# Reading a nanobody interface, one mutation at a time

The target was an ADP-ribosyl cyclase/cyclic ADP-ribose hydrolase from Myrtoideae, and the sequence shown may be just one domain of it. The binder was a nanobody of 122 residues. Nothing was tested at the bench: the structures, and every effect on binding, are a model's predictions.

Target sequence: MANSQYQVFLNFRGPDTHYAFTDHLYHGLKDVGVRVFRDDKELPEGEKFGGNLLSAIDNSMIYIPIFSQTYASSIWCLRELAHIVENVSRSNGRKSILPIFFNVEPEDVKLRTSLYKDALLERENKFSGEVEKWREALAEVGKILGWNVKRDQ

Starting binder sequence: QVQLQESGGGLVQAGGSLRLSCAASGTSYFYLFMGWYRQAPGKEREFVATIFWGGITDYADSVKGRFTISRDNAKNTVYLQMNSLKPEDTAVYYCAVVVLSRDEYYMAKPYWGQGTQVTVSS

Predicted complex (target, then binder):
Amino acid sequence: MANSQYQVFLNFRGPDTHYAFTDHLYHGLKDVGVRVFRDDKELPEGEKFGGNLLSAIDNSMIYIPIFSQTYASSIWCLRELAHIVENVSRSNGRKSILPIFFNVEPEDVKLRTSLYKDALLERENKFSGEVEKWREALAEVGKILGWNVKRDQ
Amino acid sequence: QVQLQESGGGLVQAGGSLRLSCAASGTSYFYLFMGWYRQAPGKEREFVATIFWGGITDYADSVKGRFTISRDNAKNTVYLQMNSLKPEDTAVYYCAVVVLSRDEYYMAKPYWGQGTQVTVSS
């Protein structure tokens, strides 16, 4: 079995999460020598989804989407998630998704409340071909038993 | 607070086998990552094997095909089955975990065991 470039890929919206929770998750994994991918920079909406980012997703074993209040407002988070779901579906169980629900509920991710649903509606005209894939990815991942995190309720 | 208790080390002849165990204790924790590392005298600690939540495993090239990591979720225990041991496998083996906790401000923490000696004689 070939070594993956990364053991863990973090998929998250930087402005919501990278200060405390995502930073501690990243460093906790790095402290025990886990190869973790964390891309702290969002690309402009006109940039191609590819290059190092696609390679990092393709060459990872565990995917941790960290769902947050404004996650679905990031087309890059959504594009990454759709690509992650494709990778896992083709992996024959060799890859896995662990969703973390950070101050959101699985029901928000499944598009049963307005939180993510409205964000996708705002994107339908501009990204019509992709929004269907994003809905499918969110619904699929939102069903996965994951880890709920609440802070400062 | 997570506490780790390692066992199963010892002296074995080359070609032999050992099984290491690491029992993790603590309530309200989700064990995202459980793994084994080793450190030989005068060398840096190196990765040996890991098992993630959901059962995905990874191994260092030097142990692939000889070592098998497994996990008993009911006991929160990770095992390292070491077969076809070589003198080069002589080291202190450390258990490490990364946990997620619902009850703490800092949710992801690494913990290390105290280590167990494995000595492989020729």

Numbering runs sequentially along each chain, not by an antibody scheme.

The target's site was largely greasy. One helical face offered Phe21, Leu25, Leu29 and Val32, and neighboring strands offered Val8, Ile62, Ile64 and Leu98, with Trp147 to one side. Polar and charged groups lay around them, among them Gln7, Arg35, Arg94, Lys95, Ser96 and Arg151.

In the starting model, the binder's CDR1 placed Phe30, Leu32 and Phe33 on the greasy surface. CDR2 reached the strands through Phe52, Trp53 and Ile56, while Asp58 paired with the target's Arg35. CDR3 lay along the helices and Trp147. Each trial changed the best design so far, which I'll call the working design.

## Trial 1: Y105S

This mutation was in CDR3. The binder bearing Y105S was predicted to stick to the target about as well as the working design, which stayed as it was. The binder's Tyr105 had no steady contact with the target, and neither did Ser105. An aromatic side chain that touches nothing probably has little to lose.

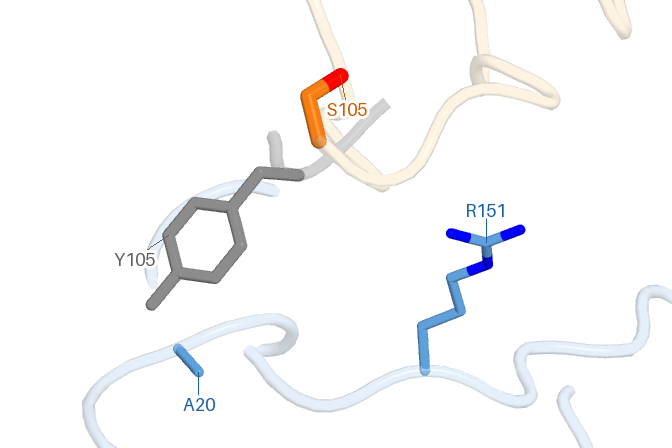
Close-up of Y105S with the target's Ala20 and Arg151; the old side chain is gray, the new one orange and the target's residues blue. In every panel, a dashed line is a polar contact in that particular model; a bond that most other predictions lack is treated as absent in the text.

## Trial 2: G54D

This mutation was in CDR2. Once G54D was introduced, the binder became, by prediction, a tighter one, and it was carried forward as the working design. Gly54 had made no steady contact. Asp54 formed a hydrogen bond to the target's Ser96, and in CDR3 the binder's Met107 also came to rest on His24. With only one residue changed, the gain belongs to G54D, probably because a polar side chain now met a polar partner.

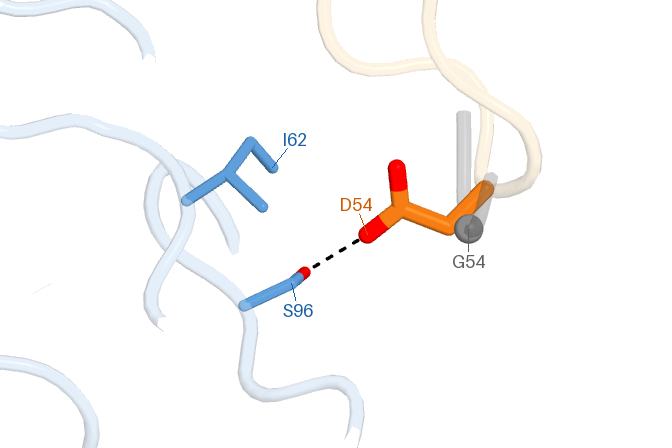
Close-up of G54D with the target's Ile62 and Ser96.

## Trial 3: F52I + V97T

These mutations were in CDR2 and CDR3. One would expect the F52I + V97T variant, compared with the working design, to bind the target far more weakly, so it was dropped. Phe52 had lain against the target's Val8 and Ile62, while Val97 only grazed Val32. The model could no longer place the variant with confidence, so there are no new contacts to read. Losing the aromatic ring at 52 may have mattered, but the pair was not separated here.

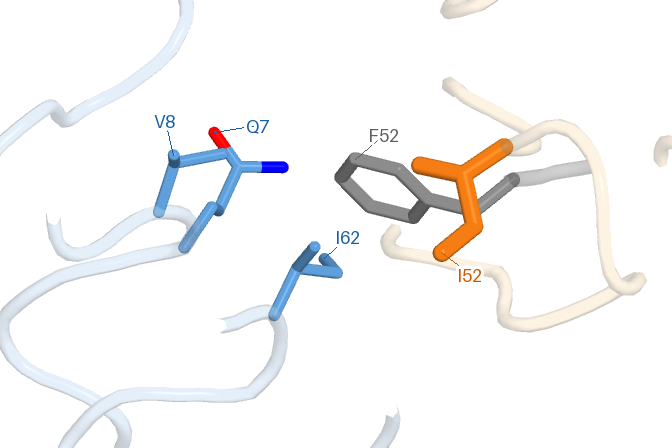
Close-up of F52I with the target's Gln7, Val8 and Ile62.

## Trial 4: F33Y + L100D + M107S

One of these mutations was in CDR1 and two were in CDR3. The binder bearing all three was predicted to stick to the target far worse than the working design, which was kept. Phe33 had sat on the target's Val32 and Val34, Leu100 on Trp147, and Met107 on Phe21, His24 and Arg151. No dependable placement survived. All three changes added polarity to a largely greasy surface, a plausible cause, though the trial can't say which one did the harm.

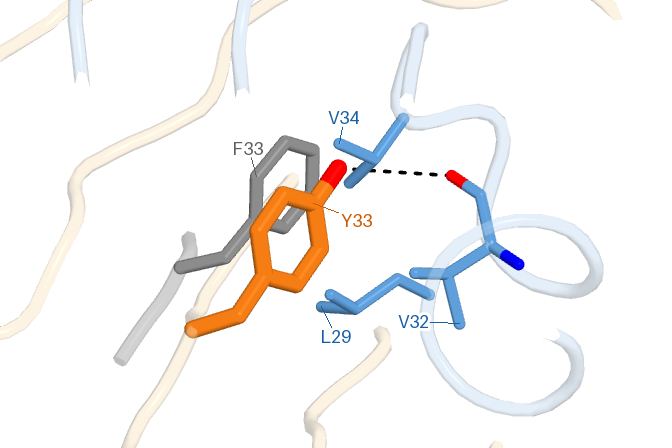
Close-up of F33Y with the target's Leu29, Val32 and Val34.

## Trial 5: F52L + D54E

Both mutations were in CDR2. Once F52L + D54E was introduced, the binder became a far weaker one in the model's estimate, and the working design stood. Phe52 had covered Val8 and Ile62, and Asp54 had held its hydrogen bond to Ser96. The variant's pose was too uncertain to show what replaced them. Leucine is greasy but lacks a ring, while glutamate keeps the charge on a longer chain; either change could be to blame.

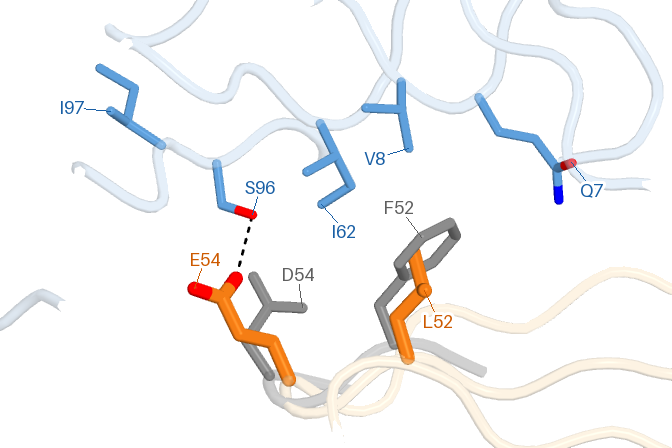
Close-up of F52L + D54E with the target's Gln7, Val8, Ile62, Ser96 and Ile97.

## Trial 6: W53F + I56V + L100I

Two of these mutations were in CDR2 and one was in CDR3. One would expect this variant, compared with the working design, to bind the target far more weakly, and it was not kept. Trp53 had touched the target's Ile62, Ser96, Ile97 and Leu98; Phe53 held none of them steadily. Ile56 had reached Ile62, Arg94, Lys95 and Ser96, but Val56 kept only Ile62. Ile100 held Trp147 and added Phe21. The smaller CDR2 side chains probably covered too little, though their shares can't be divided.

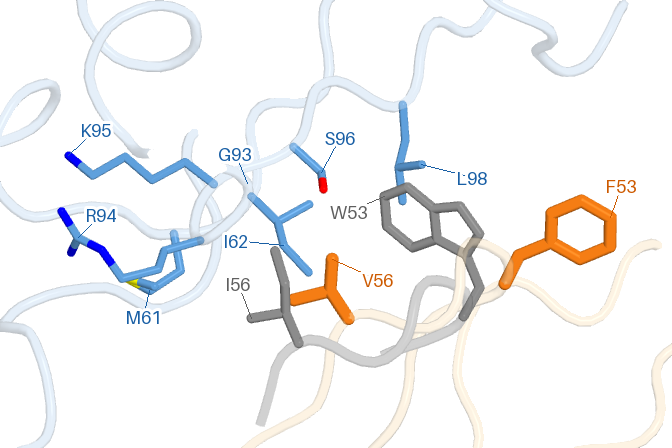
Close-up of W53F + I56V with the target's Met61, Ile62, Gly93, Arg94, Lys95, Ser96 and Leu98.

## Trial 7: F52L

This mutation, in CDR2, now stood alone. The binder bearing F52L was predicted to stick to the target far worse than the working design, which remained in place. Phe52's contacts with the target's Val8 and Ile62 were again replaced by no reliable pose. Here the blame does fall on a single change: leucine is still greasy, so the missing aromatic ring is the likeliest reason.

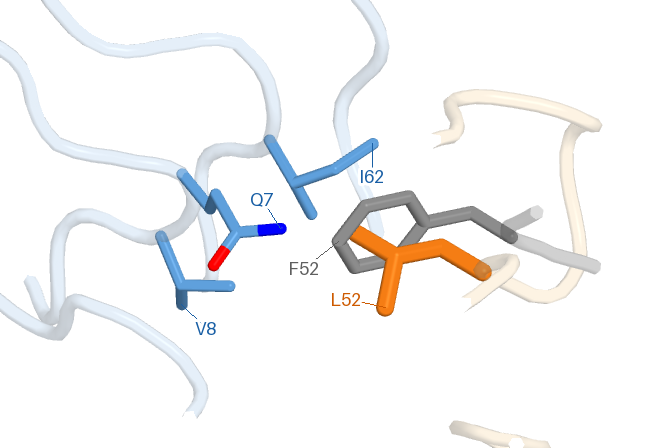
Close-up of F52L with the target's Gln7, Val8 and Ile62.

## Trial 8: L32P + F52I + D58R

One of these mutations was in CDR1 and two were in CDR2. Once they were introduced, the binder became a far weaker one, as modelled, and it was set aside. Leu32 had made only light contact with Leu29, Ile64 and Leu98. Phe52 had covered Val8 and Ile62. Asp58 had bonded to Gln7, paired with Arg35 and rested on Met61. The new pose was not trustworthy. Arg58 would bring positive charge toward the target's positive Arg35, a likely handicap, but three changes were mixed together.

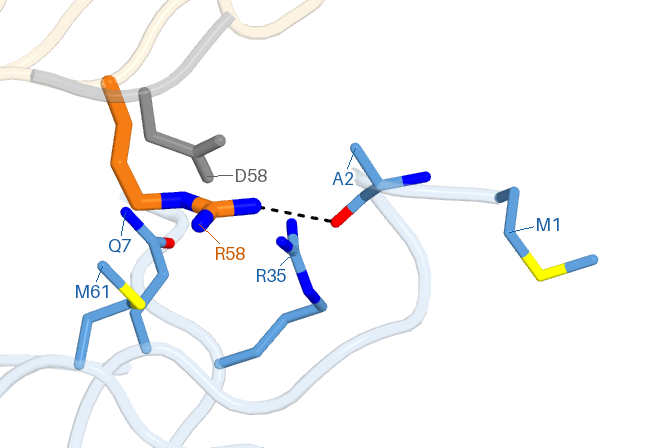
Close-up of D58R with the target's Met1, Ala2, Gln7, Arg35 and Met61.

## Trial 9: I56M + M107F

These mutations were in CDR2 and CDR3. One would expect the I56M + M107F variant to bind the target about as tightly as the working design, which was therefore unchanged. Met56 kept all of Ile56's contacts and added the target's Met61. Phe107 kept Phe21, gave up His24 and Arg151, and gained Ile100, Trp147 and Val149, while the binder's Tyr106 took up His24. One greasy side chain replaced another at both positions, which may be why little changed.

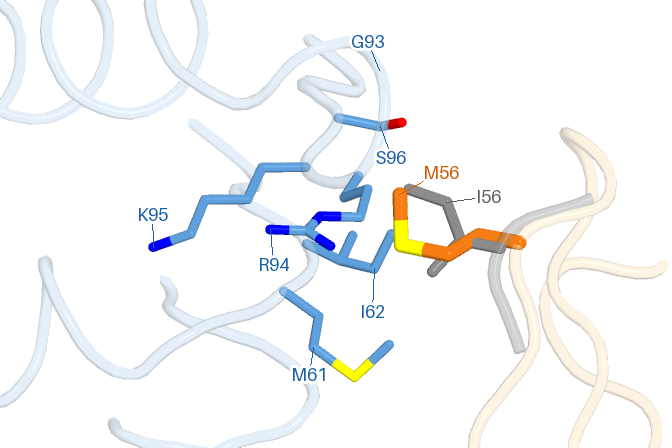
Close-up of I56M with the target's Met61, Ile62, Gly93, Arg94, Lys95 and Ser96.

## Trial 10: I56R + D58S

Both mutations were in CDR2. The binder bearing I56R + D58S was predicted to stick to the target better than the working design, and it took over that role. Arg56 rested on Met61 and Ile62 and formed hydrogen bonds to Ser96 and to the backbone of Arg94. Ser58 merely grazed Gln7, so the salt bridge to Arg35 was gone. Elsewhere, the backbone of the binder's Ser101 gained a hydrogen bond to Trp147, while Trp53 left Ile97. Arginine's long, polar side chain may have more than repaid the lost salt bridge, but the two mutations were never tried apart.

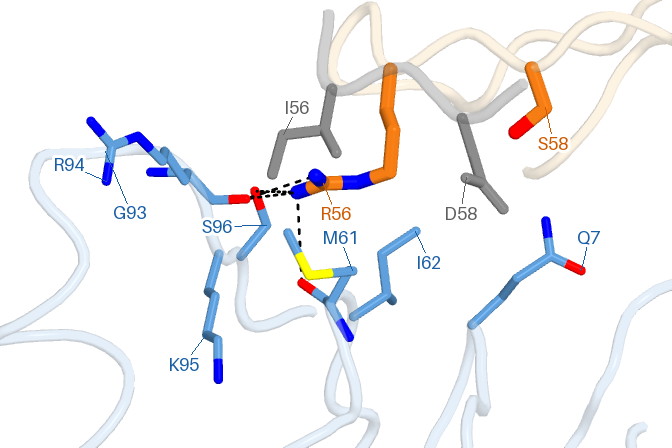
Close-up of I56R + D58S with the target's Gln7, Met61, Ile62, Gly93, Arg94, Lys95 and Ser96.

## Trial 11: L32D + F33L + R102Y

Two of these mutations were in CDR1 and one was in CDR3. Once they were introduced, the binder became a far weaker one by prediction, and the working design held. Leu32 had lightly touched Leu25, Leu29, Ile64 and Leu98; Phe33 had covered Val32 and Val34; Arg102 had lain on Trp147 and shared a backbone-to-backbone hydrogen bond with Lys150. No secure pose remained. A charged Asp32 among greasy target residues is a reasonable suspect, not a proven one.

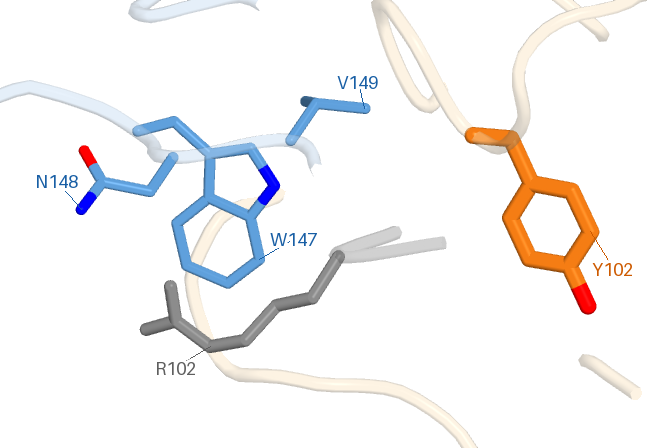
Close-up of R102Y, the variant laid onto the earlier design's pose, with the target's Trp147, Asn148 and Val149.

## Trial 12: E104D + M107G

Both mutations were in CDR3. One would expect the E104D + M107G variant to bind the target about as tightly as the working design, which stayed put. Glu104 had paired with Arg151, rested on Phe102 and shared a backbone hydrogen bond with Lys150; Asp104 only grazed Phe21 and Val149. Gly107 left just light contact with Phe21 and His24. In exchange, the binder's Tyr105 reached Arg151 and Tyr106 reached His24. Those gains may have offset the losses.

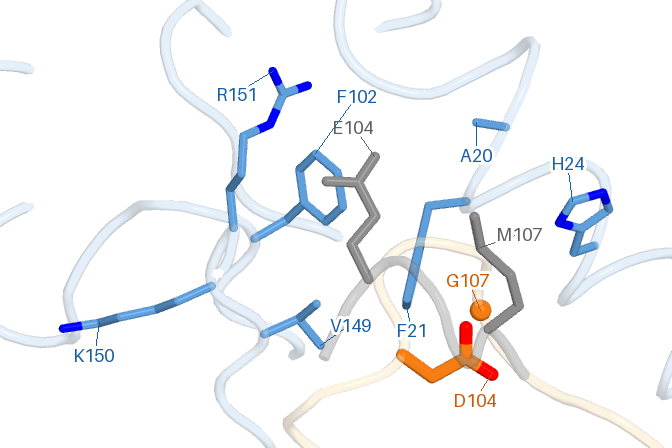
Close-up of E104D + M107G with the target's Ala20, Phe21, His24, Phe102, Val149, Lys150 and Arg151.

## Trial 13: L100I + D103S + Y105S

All three mutations were in CDR3. The binder bearing them was predicted to stick to the target better than the working design, and it became the new one. Ile100 kept Trp147, let go of Ile100 on the target, and gained Phe21 and Leu25. Ser103 swapped Asp103's contact with Gln153 for light touches on Val149 and Lys150. Tyr105 had only grazed Asp152, and Ser105 touched nothing steadily. The added greasy contact at 100 is the clearest candidate, but the three were not separated.

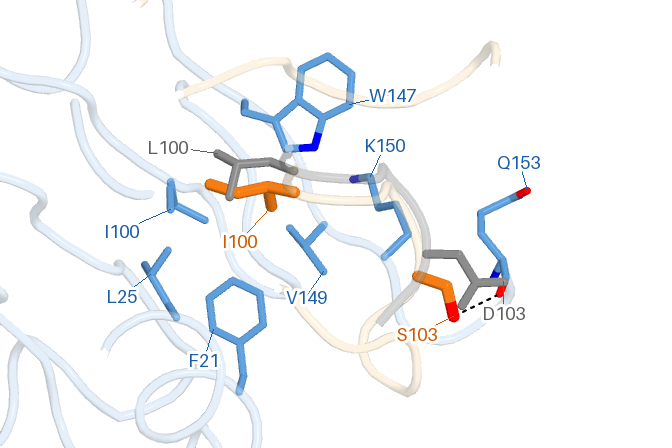
Close-up of L100I + D103S with the target's Phe21, Leu25, Ile100, Trp147, Val149, Lys150 and Gln153.

## Trial 14: V98I + A108Y

Both mutations were in CDR3. Once V98I + A108Y was introduced, the binder became, by prediction, neither clearly tighter nor clearly weaker, and the working design was retained. Ile98 kept Val32 and added Gly28 and Leu29. Tyr108 exchanged Leu25 for Phe21 and His24. Meanwhile, the binder's Leu32 lost Leu29 and its Ile100 lost Leu25. Larger side chains found new contacts, but probably at the expense of their neighbors.

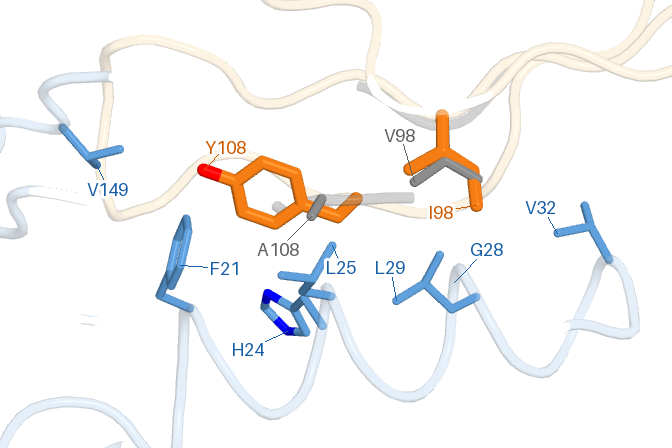
Close-up of V98I + A108Y with the target's Phe21, His24, Leu25, Gly28, Leu29, Val32 and Val149.

## Trial 15: F30L + I100F + P110S

One of these mutations was in CDR1 and two were in CDR3. One would expect this variant, compared with the working design, to bind the target far more weakly, and it was not adopted. Leu30 kept Trp147 but lost Leu98. Phe100 held all three of Ile100's partners. Ser110 lost Val32 and gained a hydrogen bond to Asp31. Elsewhere, Arg102 came off Trp147 and the Ser101 backbone bond disappeared. These changes only partly explain so large a drop.

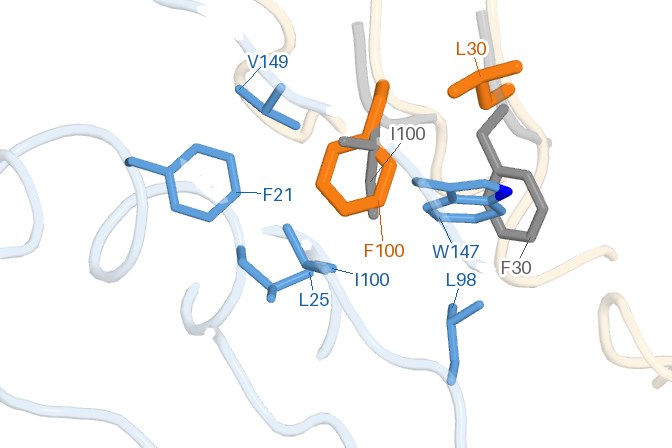
Close-up of F30L + I100F with the target's Phe21, Leu25, Leu98, Ile100, Trp147 and Val149.

## Trial 16: F30Y + R102P + S103N

One of these mutations was in CDR1 and two were in CDR3. The binder bearing them was predicted to stick to the target far worse than the working design, which was left unchanged. Tyr30 kept Trp147, lost Leu98 and gained a hydrogen bond to the backbone of Asn148. Pro102 lost Trp147 but kept its backbone bond to Lys150, and Asn103 made only light contacts. The backbone bonds of Ser101 and Glu104 were lost too. Replacing arginine's long side chain with compact proline may have hurt, but the trial doesn't isolate it.

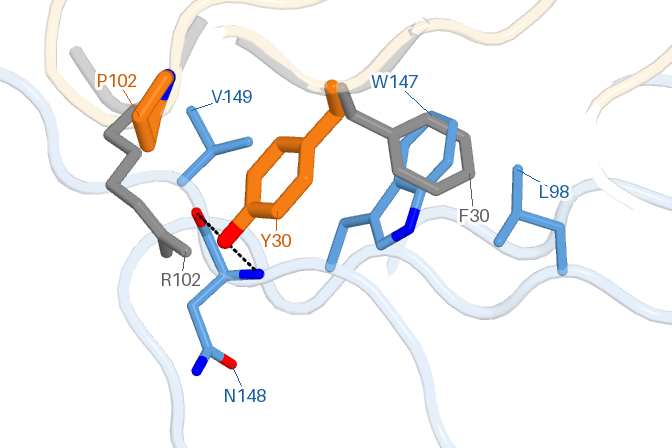
Close-up of F30Y + R102P with the target's Leu98, Trp147, Asn148 and Val149.

## The best design

The best design overall was the one from trial 13, predicted to bind far better than the start. It carries G54D, I56R, D58S, L100I, D103S and Y105S.

Best binder sequence: QVQLQESGGGLVQAGGSLRLSCAASGTSYFYLFMGWYRQAPGKEREFVATIFWDGRTSYADSVKGRFTISRDNAKNTVYLQMNSLKPEDTAVYYCAVVVISRSESYMAKPYWGQGTQVTVSS

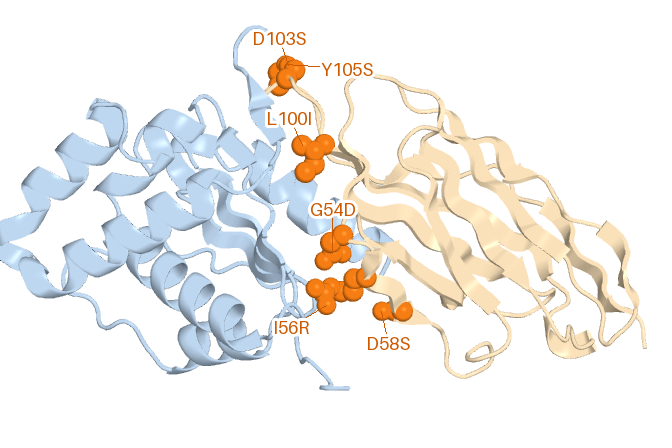
The whole final complex, with the target pale blue, the binder pale orange and the side chains that differ from the start shown as orange spheres.

## What this target wants from a binder

The predictions favor a greasy core with selected polar contacts around it. The firmest lesson is at position 52: keep phenylalanine against the target's Val8 and Ile62, since leucine alone was enough to spoil the prediction. The next is at 54, where aspartate, tested alone, gained Ser96; glutamate there remains unresolved.

At 56, the predictions favor a long side chain. Arginine came with a gain and methionine with no change, while the shorter valine came with a loss, though always alongside other mutations. At 58, the salt bridge to Arg35 looks dispensable when Arg56 is present, whereas arginine at 58 is a doubtful choice.

At 100, a greasy side chain suits the surroundings of Phe21, Leu25 and Trp147. Isoleucine appeared in both a better and a much worse combination, so it is no guarantee. Phe30, Leu32, Phe33, Trp53 and Arg102 are best left alone: every combination that altered them fared far worse, even if none proves a single culprit. Positions 105 and 107 look more forgiving, although serine at 107 appeared in one failed combination.

What to avoid, then, is trimming the aromatic contacts in CDR2 or putting charge into the greasy center. New contacts alone are no promise of tighter predicted binding, as V98I + A108Y showed.